How can a small protein hold on to a helical surface where aromatic and aliphatic side chains lie among charged ones? It has to cover the oily parts without stranding polar groups away from water. That is the problem posed by a DUF2059 domain-containing protein from Acinetobacter gerneri. Every structure and binding outcome described here is computed, not measured.

The target sequence is: MKRYQYLLLSSFILIFSNSCFASPASKDTVYEVLHASKVDQIIKSMQNERYINFYSDSMIKGLKEANPNITQLQEQQIREHIKKYLQSTDFEIYFKNQLSWPFLSYFEEEELIHLLQIYEAPLAQQFFEQEYKRYLDLNDESFKKYSLTKDQDLEEKIQKMLNTL

The starting design, an 80-residue minibinder with three helices, is: MKVNKEEKKILEVIEKKLEKIKEKLYDFKNKPFVPFIGFILYKAFKLISYYKNGGTFPSDGSEEFLKSMDELIEKYKKEE

Co-folded model of the target and the binder:
């Protein structure tokens, strides 16, 4: 476990980690930033039965317009697949990966570490908790606006599952 | 909540990069979860401004940012 000792000591070897070069953003550090900003609470709100039903109703309405002959049994199977997907670890990973691109594309590792330190401060954690509490209120107009945003990749995955039924 | 000169310089770099990402969000019309990306960037902007300004949150900036994200969301809905 020599890395933390090297980063903290003022030897000529450890100094290079403070002054040598910008390191590319790592996915692990971006995930830590997302975690510190309470993204997991957003994911939990999307895995809630009320959200799943709301999203499924909208999806099935669109599918029926394009495919008027969808049976009641097929509709029930689609709802079950949507629920199973949204509650899966695969969805959690997919959602986090989609949120990761701006940080991976524009930040260097040192900048992300400083952002993470800011996020982990007690005041920032209180700020995130208050913001996500408001955001997670299912009666909030902002939550409804965000949940109705088009999600082409989710729609393609559901269409792929429908083609295999 | 005191920020030394080195920390302030880093915060300014981070802030400039966040602004660049915000300018490009409009170009992400077919990417999933763009409004959540905007929301995450808004939180980062607000905290960076808090630390740069000695612990004072910019009250007007947060409402303007949320309004601009609402307008972006509505634009995506209508264009599809």
């Amino acid at each position: 476990m020599k890395r933390y000792q090297y980063l903290l000591l003022s030897s000529f070897i450890l100094i290079f980690s403070n002054s040598c070069f910008a390191s590319p953003a790592s996915k692990d550090t971006v995930y830590e930033v997302l975690h510190a900003s309470k993204v997991d609470q957003i994911i939990k709100s999307m895995q809630n039965e009320r959200y799943i039903n709301f999203y499924s109703d909208s999806m099935i309405k669109g599918l029926k317009e394009a495919n008027p002959n969808i049976t009641q049994l097929q509709e029930q199977q689609i709802r079950e697949h949507i629920k199973k997907y949204l509650q899966s670890t695969d969805f959690e990973i997919y959602f986090k990966n989609q949120l990761s691109w701006p940080f991976l594309s524009y930040f260097e590792e040192e900048e992300l570490i400083h952002l993470l330190q800011i996020y982990e401060a007690p005041l920032a954690q209180q700020f995130f908790e208050q913001e996500y509490k408001r955001y997670l209120d299912l009666n909030d107009e902002s939550f409804k606006k965000y949940s109705l945003t088009k999600d082409q990749d989710l729609e393609e995955k559901i269409q792929k599952m429908l083609n295999t039924l | 909540m005191k920020v030394n000169k080195e920390e302030k310089k880093i915060l300014e770099v981070i802030e400039k990069k966040l602004e660049k990402i915000k300018e490009k969000l409009y170009d992400f019309k077919n990417k999933p979860f763009v409004p959540f990306i905007g929301f995450i960037l808004y939180k980062a902007f607000k905290l960076i401004s808090y630390y740069k300004n000695g612990g004072t949150f910019p009250s007007d900036g947060s409402e303007e940012f949320l309004k601009s994200m609402d307008e972006l969301i509505e634009k995506y809905k209508k264009e599809e």

All mutations are in the binder, and each variant is built on and compared with the best design so far.

What does I37D/Y50F/M69Y do? In binder helix 2, I37 lies against target L99 and P102, and Y50 against L123, while M69 in helix 3 grazes Y146. The variant is predicted to diminish binding and is dropped. It has no reliable pose. A carboxylate in a nonpolar spot is a plausible cause, though the three mutations cannot be separated.

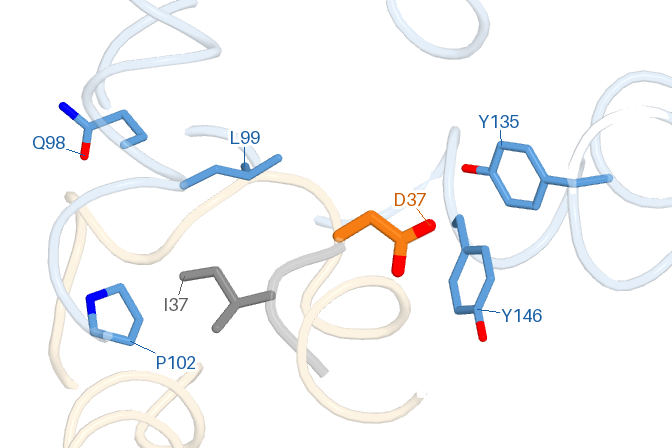
I37D laid onto the starting design's pose near target L99 and P102, with the old side chain gray, the new one orange and target residues blue. Here and below, any dashes link polar atoms that lie close in one sampled model; the discussion ignores those that don't recur across predictions.

What happens with I21A in helix 1, where the isoleucine touches target P102, Y106 and F107? The modelled interaction gets stronger, and the mutation is kept. The alanine retains only Y106; elsewhere, binder D70 gains a hydrogen bond to target Y146 and binder I14 leaves F107. A smaller side chain may let the helices settle differently, but the contacts do not clearly explain the gain.

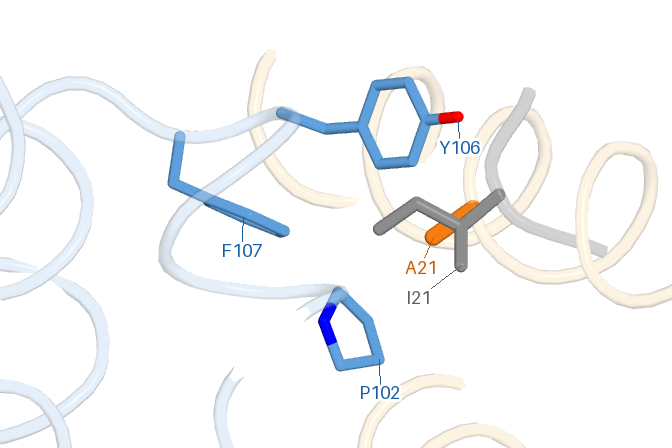
I21A beside target P102, Y106 and F107.

How does I37K fare, given that I37 now rests on target L99, W101 and P102? It is predicted to diminish binding sharply and is set aside. The lysine reaches Q98 and L99 but loses the tryptophan and proline. This patch probably suits a branched hydrocarbon better than a flexible, charged chain.

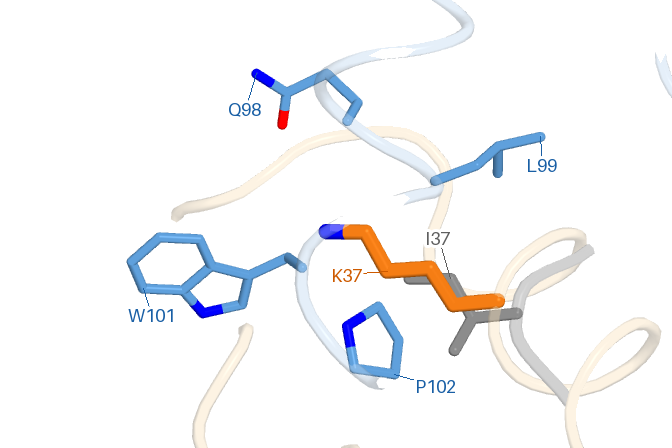
I37K with target Q98, L99, W101 and P102.

What comes of F28L/L47P/I73W? Binder loop residue F28 touches target W101, L47 in helix 2 sits among Y119, A124, F127 and F128, and I73 in helix 3 meets K145 and Y146. The modelled interaction gets much weaker, so none is kept. The pose shifts, with L28 still on W101, P47 losing Y119 and W73 losing K145. Proline, which disrupts helical hydrogen bonding, is the likeliest culprit, although it is not tested alone.

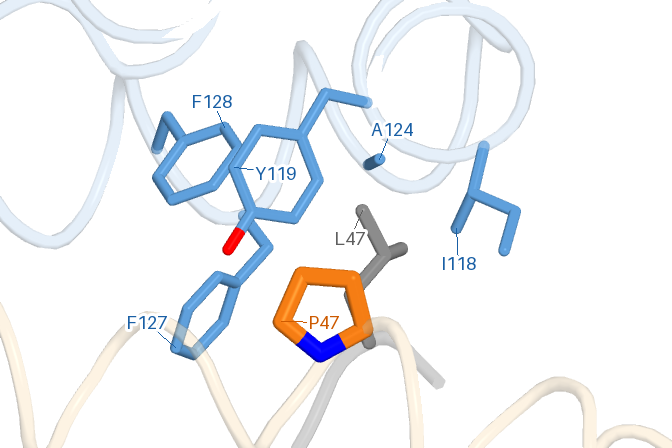
L47P among target Y119, A124, F127 and F128.

What is the effect of K17M? This helix 1 lysine lies against target F107 and forms a salt bridge with E111. The mutation is predicted to diminish binding greatly and is discarded. No dependable pose emerges. Methionine has a similar reach but no charge, which suggests that the salt bridge matters.

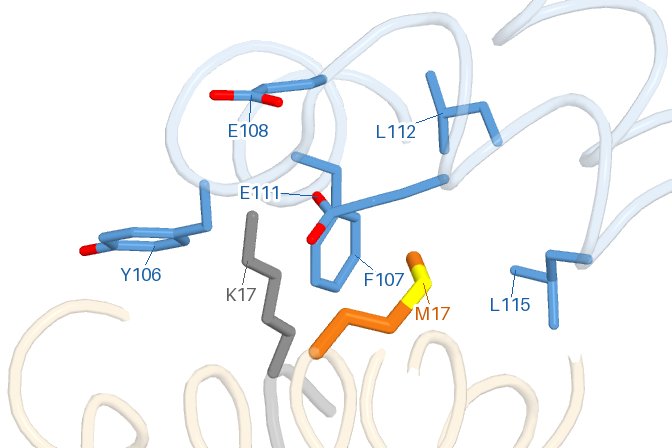
K17M near target F107 and E111.

And K17I, which replaces the same partner of target F107 and E111 with a branched side chain? Again the modelled interaction is far weaker, with no trustworthy pose, and the lysine stays. Two differently shaped hydrophobic replacements both point to the missing positive charge.

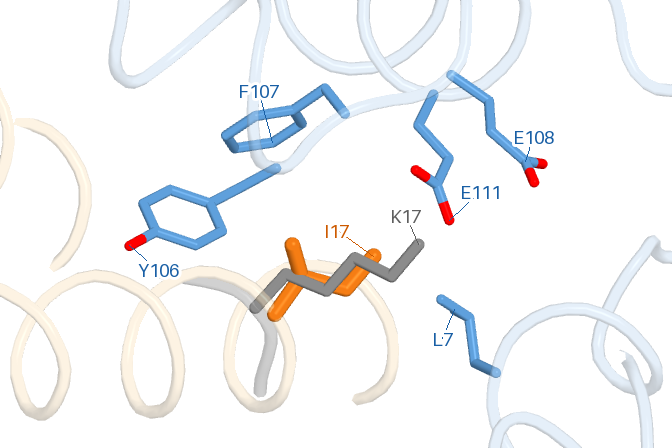
K17I near target Y106, F107 and E111.

What follows from P32E at the start of helix 2, where the proline contacts target Q98? This mutation is predicted to boost binding substantially, and it joins I21A. The glutamate lies against L148 and K150 in a target loop, despite the like charge of nearby D151. Binder K24 now touches W101, binder F28 touches Q98, and binder N30 hydrogen-bonds to Q98. Replacing the rigid proline may let the preceding binder loop fit more closely.

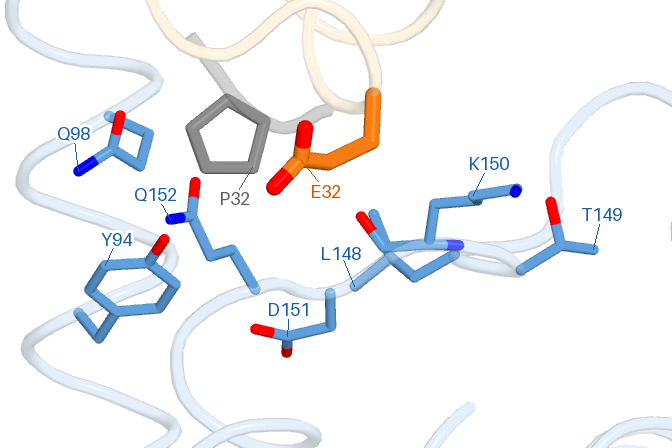
P32E with target Q98, L148, K150 and D151.

How does the design respond to K24R/N30S/K46E? K24 in helix 1 touches target W101 and Y106, N30 in the loop hydrogen-bonds to Q98, and K46 in helix 2 lies on F127. The modelled interaction gets much weaker, and the variant is abandoned. In a shifted pose, R24 keeps only Y106, S30 bonds to D151 instead, and E46 scarcely reaches F127. The binder's D70 also loses its salt bridge to K145. These losses may add up, and no one mutation can be blamed.

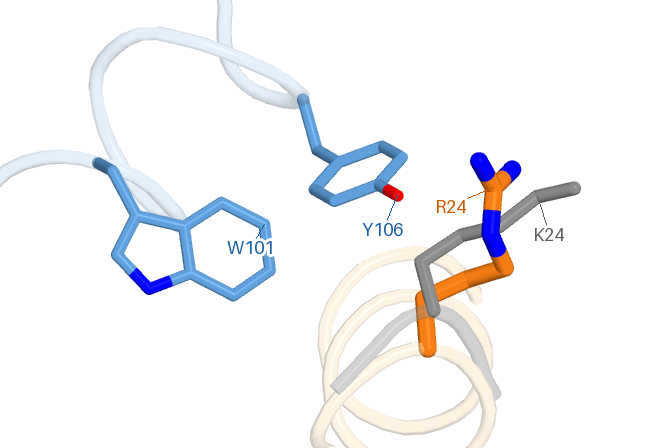
K24R beside target W101 and Y106.

What about K17L/I37T/D70Y? Besides its contacts with target F107 and E111, K17 here hydrogen-bonds to the Y106 backbone. I37 covers L99, W101 and P102, and D70 in helix 3 pairs with K145 and Y146. Predicted binding diminishes steeply, and the variant goes no further. Its pose is unreliable. Losing the charge at position 17 could be enough, as the single mutations suggest, so little can be concluded about the other two.

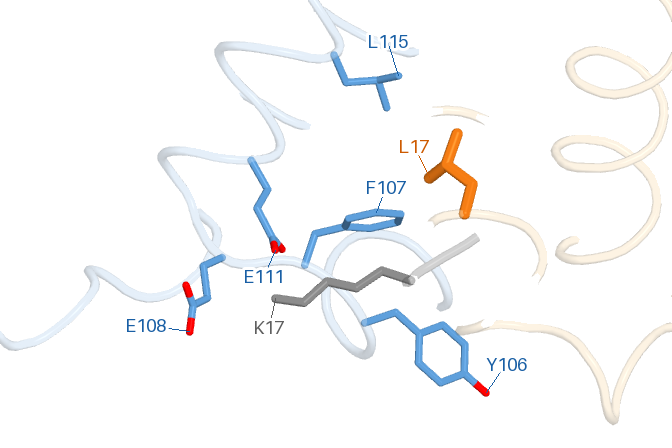
K17L near target Y106, F107 and E111.

What does I40H do in helix 2, where the isoleucine meets target L99 and F103? The modelled interaction gets weaker, so I40 remains. Histidine keeps L99 but loses F103, and the neighbouring binder residues F36 and F39 lose L99 and I42, respectively. A flat, polar ring probably fits this oily pocket poorly.

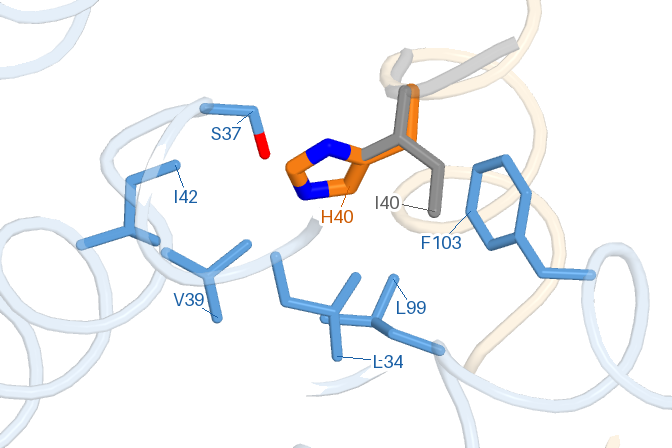
I40H with target V39, I42, L99 and F103.

Where does L18V/F36N/Y51H lead? L18 in helix 1 touches target F107. In helix 2, F36 nestles among I42, F95, L99, Y146 and L148, and Y51 rests on I118. The combination is predicted to diminish binding and is not adopted. V18 and H51 keep their partners, whereas N36 only brushes L99 and Y146. The emptied aromatic site is the most likely cause, though the other mutations may contribute.

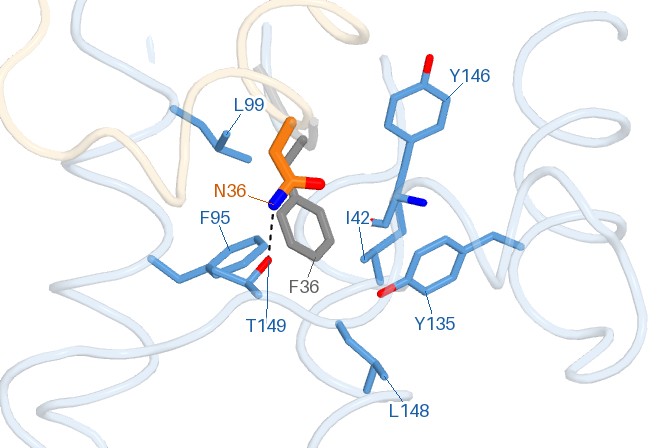
F36N among target I42, F95, L99, Y146 and L148.

How does K17R/F28Y/K43L compare? K17 holds target Y106, F107 and E111, and F28 touches Q98 and W101. K43 in helix 2 lies along F127, F128 and E131 and hydrogen-bonds to the S37 backbone. Together the mutations are predicted to boost binding, and all three are carried forward. R17 gives up the backbone bond but preserves the salt bridge, Y28 adds a hydrogen bond to Q98, and L43 trades its backbone bond for contact with Y132. Retained charge, an added hydroxyl and leucine among aromatic rings could each help, but their shares are unknown.

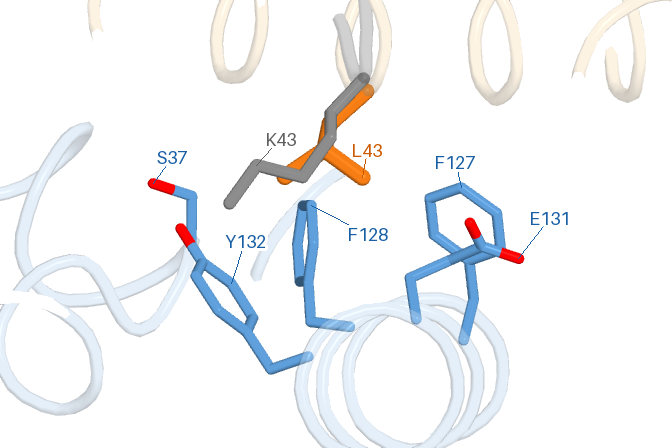
K43L with target S37, F127, F128, E131 and Y132.

What does I48N do, at a helix 2 position that only skims target L115 and I118? Predicted binding is essentially unchanged, and I48 stays. The asparagine still grazes I118, and helix 1 swaps a few contacts. The position seems too peripheral for polarity to cost much.

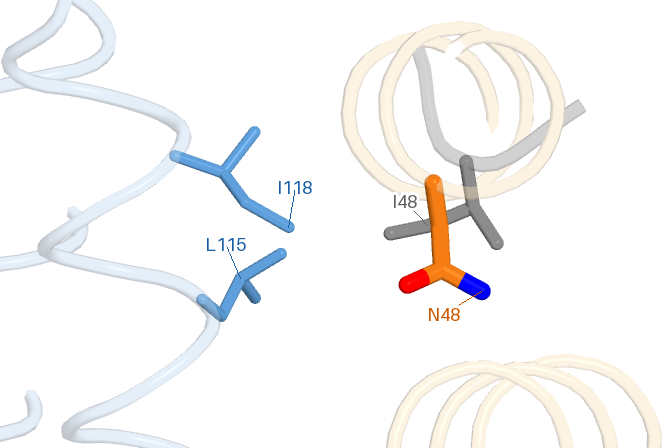
I48N near target L115 and I118.

What about K20E, which reverses the charge of a helix 1 residue lying on target Y106? The modelled interaction holds about steady, and the mutation is not taken up. Glutamate touches the same ring, so the contact probably depends on the carbon stem that both side chains have.

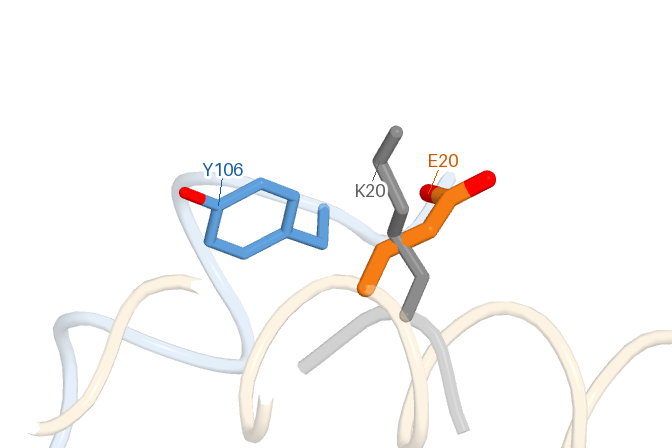
K20E beside target Y106.

What does I48L make of the isoleucine's glancing contact with target L115 and I118? It leaves predicted binding much the same and is not retained. Leucine just reaches I118, while binder R17 picks up Y106 and binder K46 picks up E131. With polar and nonpolar replacements faring alike, position 48 appears to contribute little.

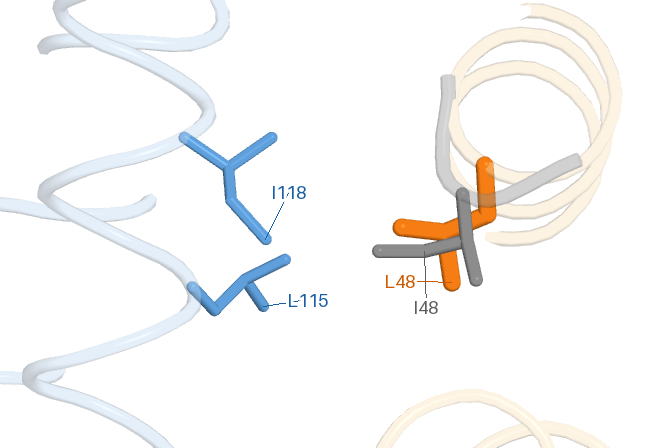
I48L near target L115 and I118.

The best design overall carries K17R/I21A/F28Y/P32E/K43L. Its modelled interaction is much stronger than that of the starting design, and its interface is predicted with confidence.

Its sequence is: MKVNKEEKKILEVIEKRLEKAKEKLYDYKNKEFVPFIGFILYLAFKLISYYKNGGTFPSDGSEEFLKSMDELIEKYKKEE

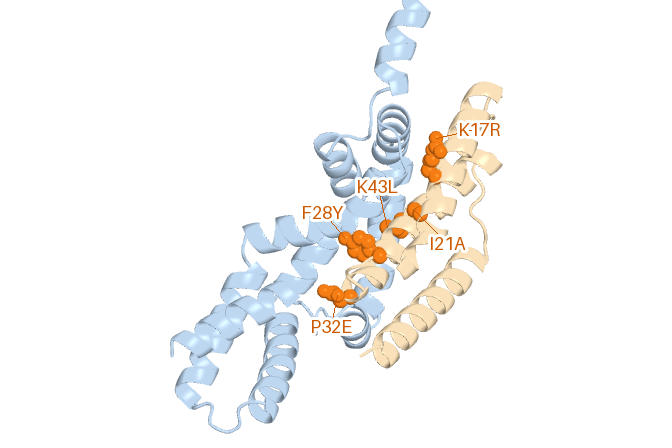
The whole final complex, with the target pale blue, the binder pale orange and the side chains that differ from the start as orange spheres.

The predictions favor a binder whose helix 2 presents a hydrophobic face: aromatics at 33 and 36 against target F95 and its neighbours, isoleucines at 37 and 40 over L99, and leucines at 43 and 47 against F127 and F128. The evidence is most direct for 37 and 40, which are tested singly. In helix 1, they favor lysine or arginine at 17 opposite target E111, and alanine over isoleucine at 21. Glutamate at 32 is strongly preferred to proline, and the best design has Y28 and N30 hydrogen-bonding to target Q98. Positions 20 and 48 tolerate the replacements tried. The predictions argue against neutral hydrophobic residues at 17 and charged or polar ones at 37 and 40, and more tentatively against a small polar residue at 36 or proline in the body of helix 2.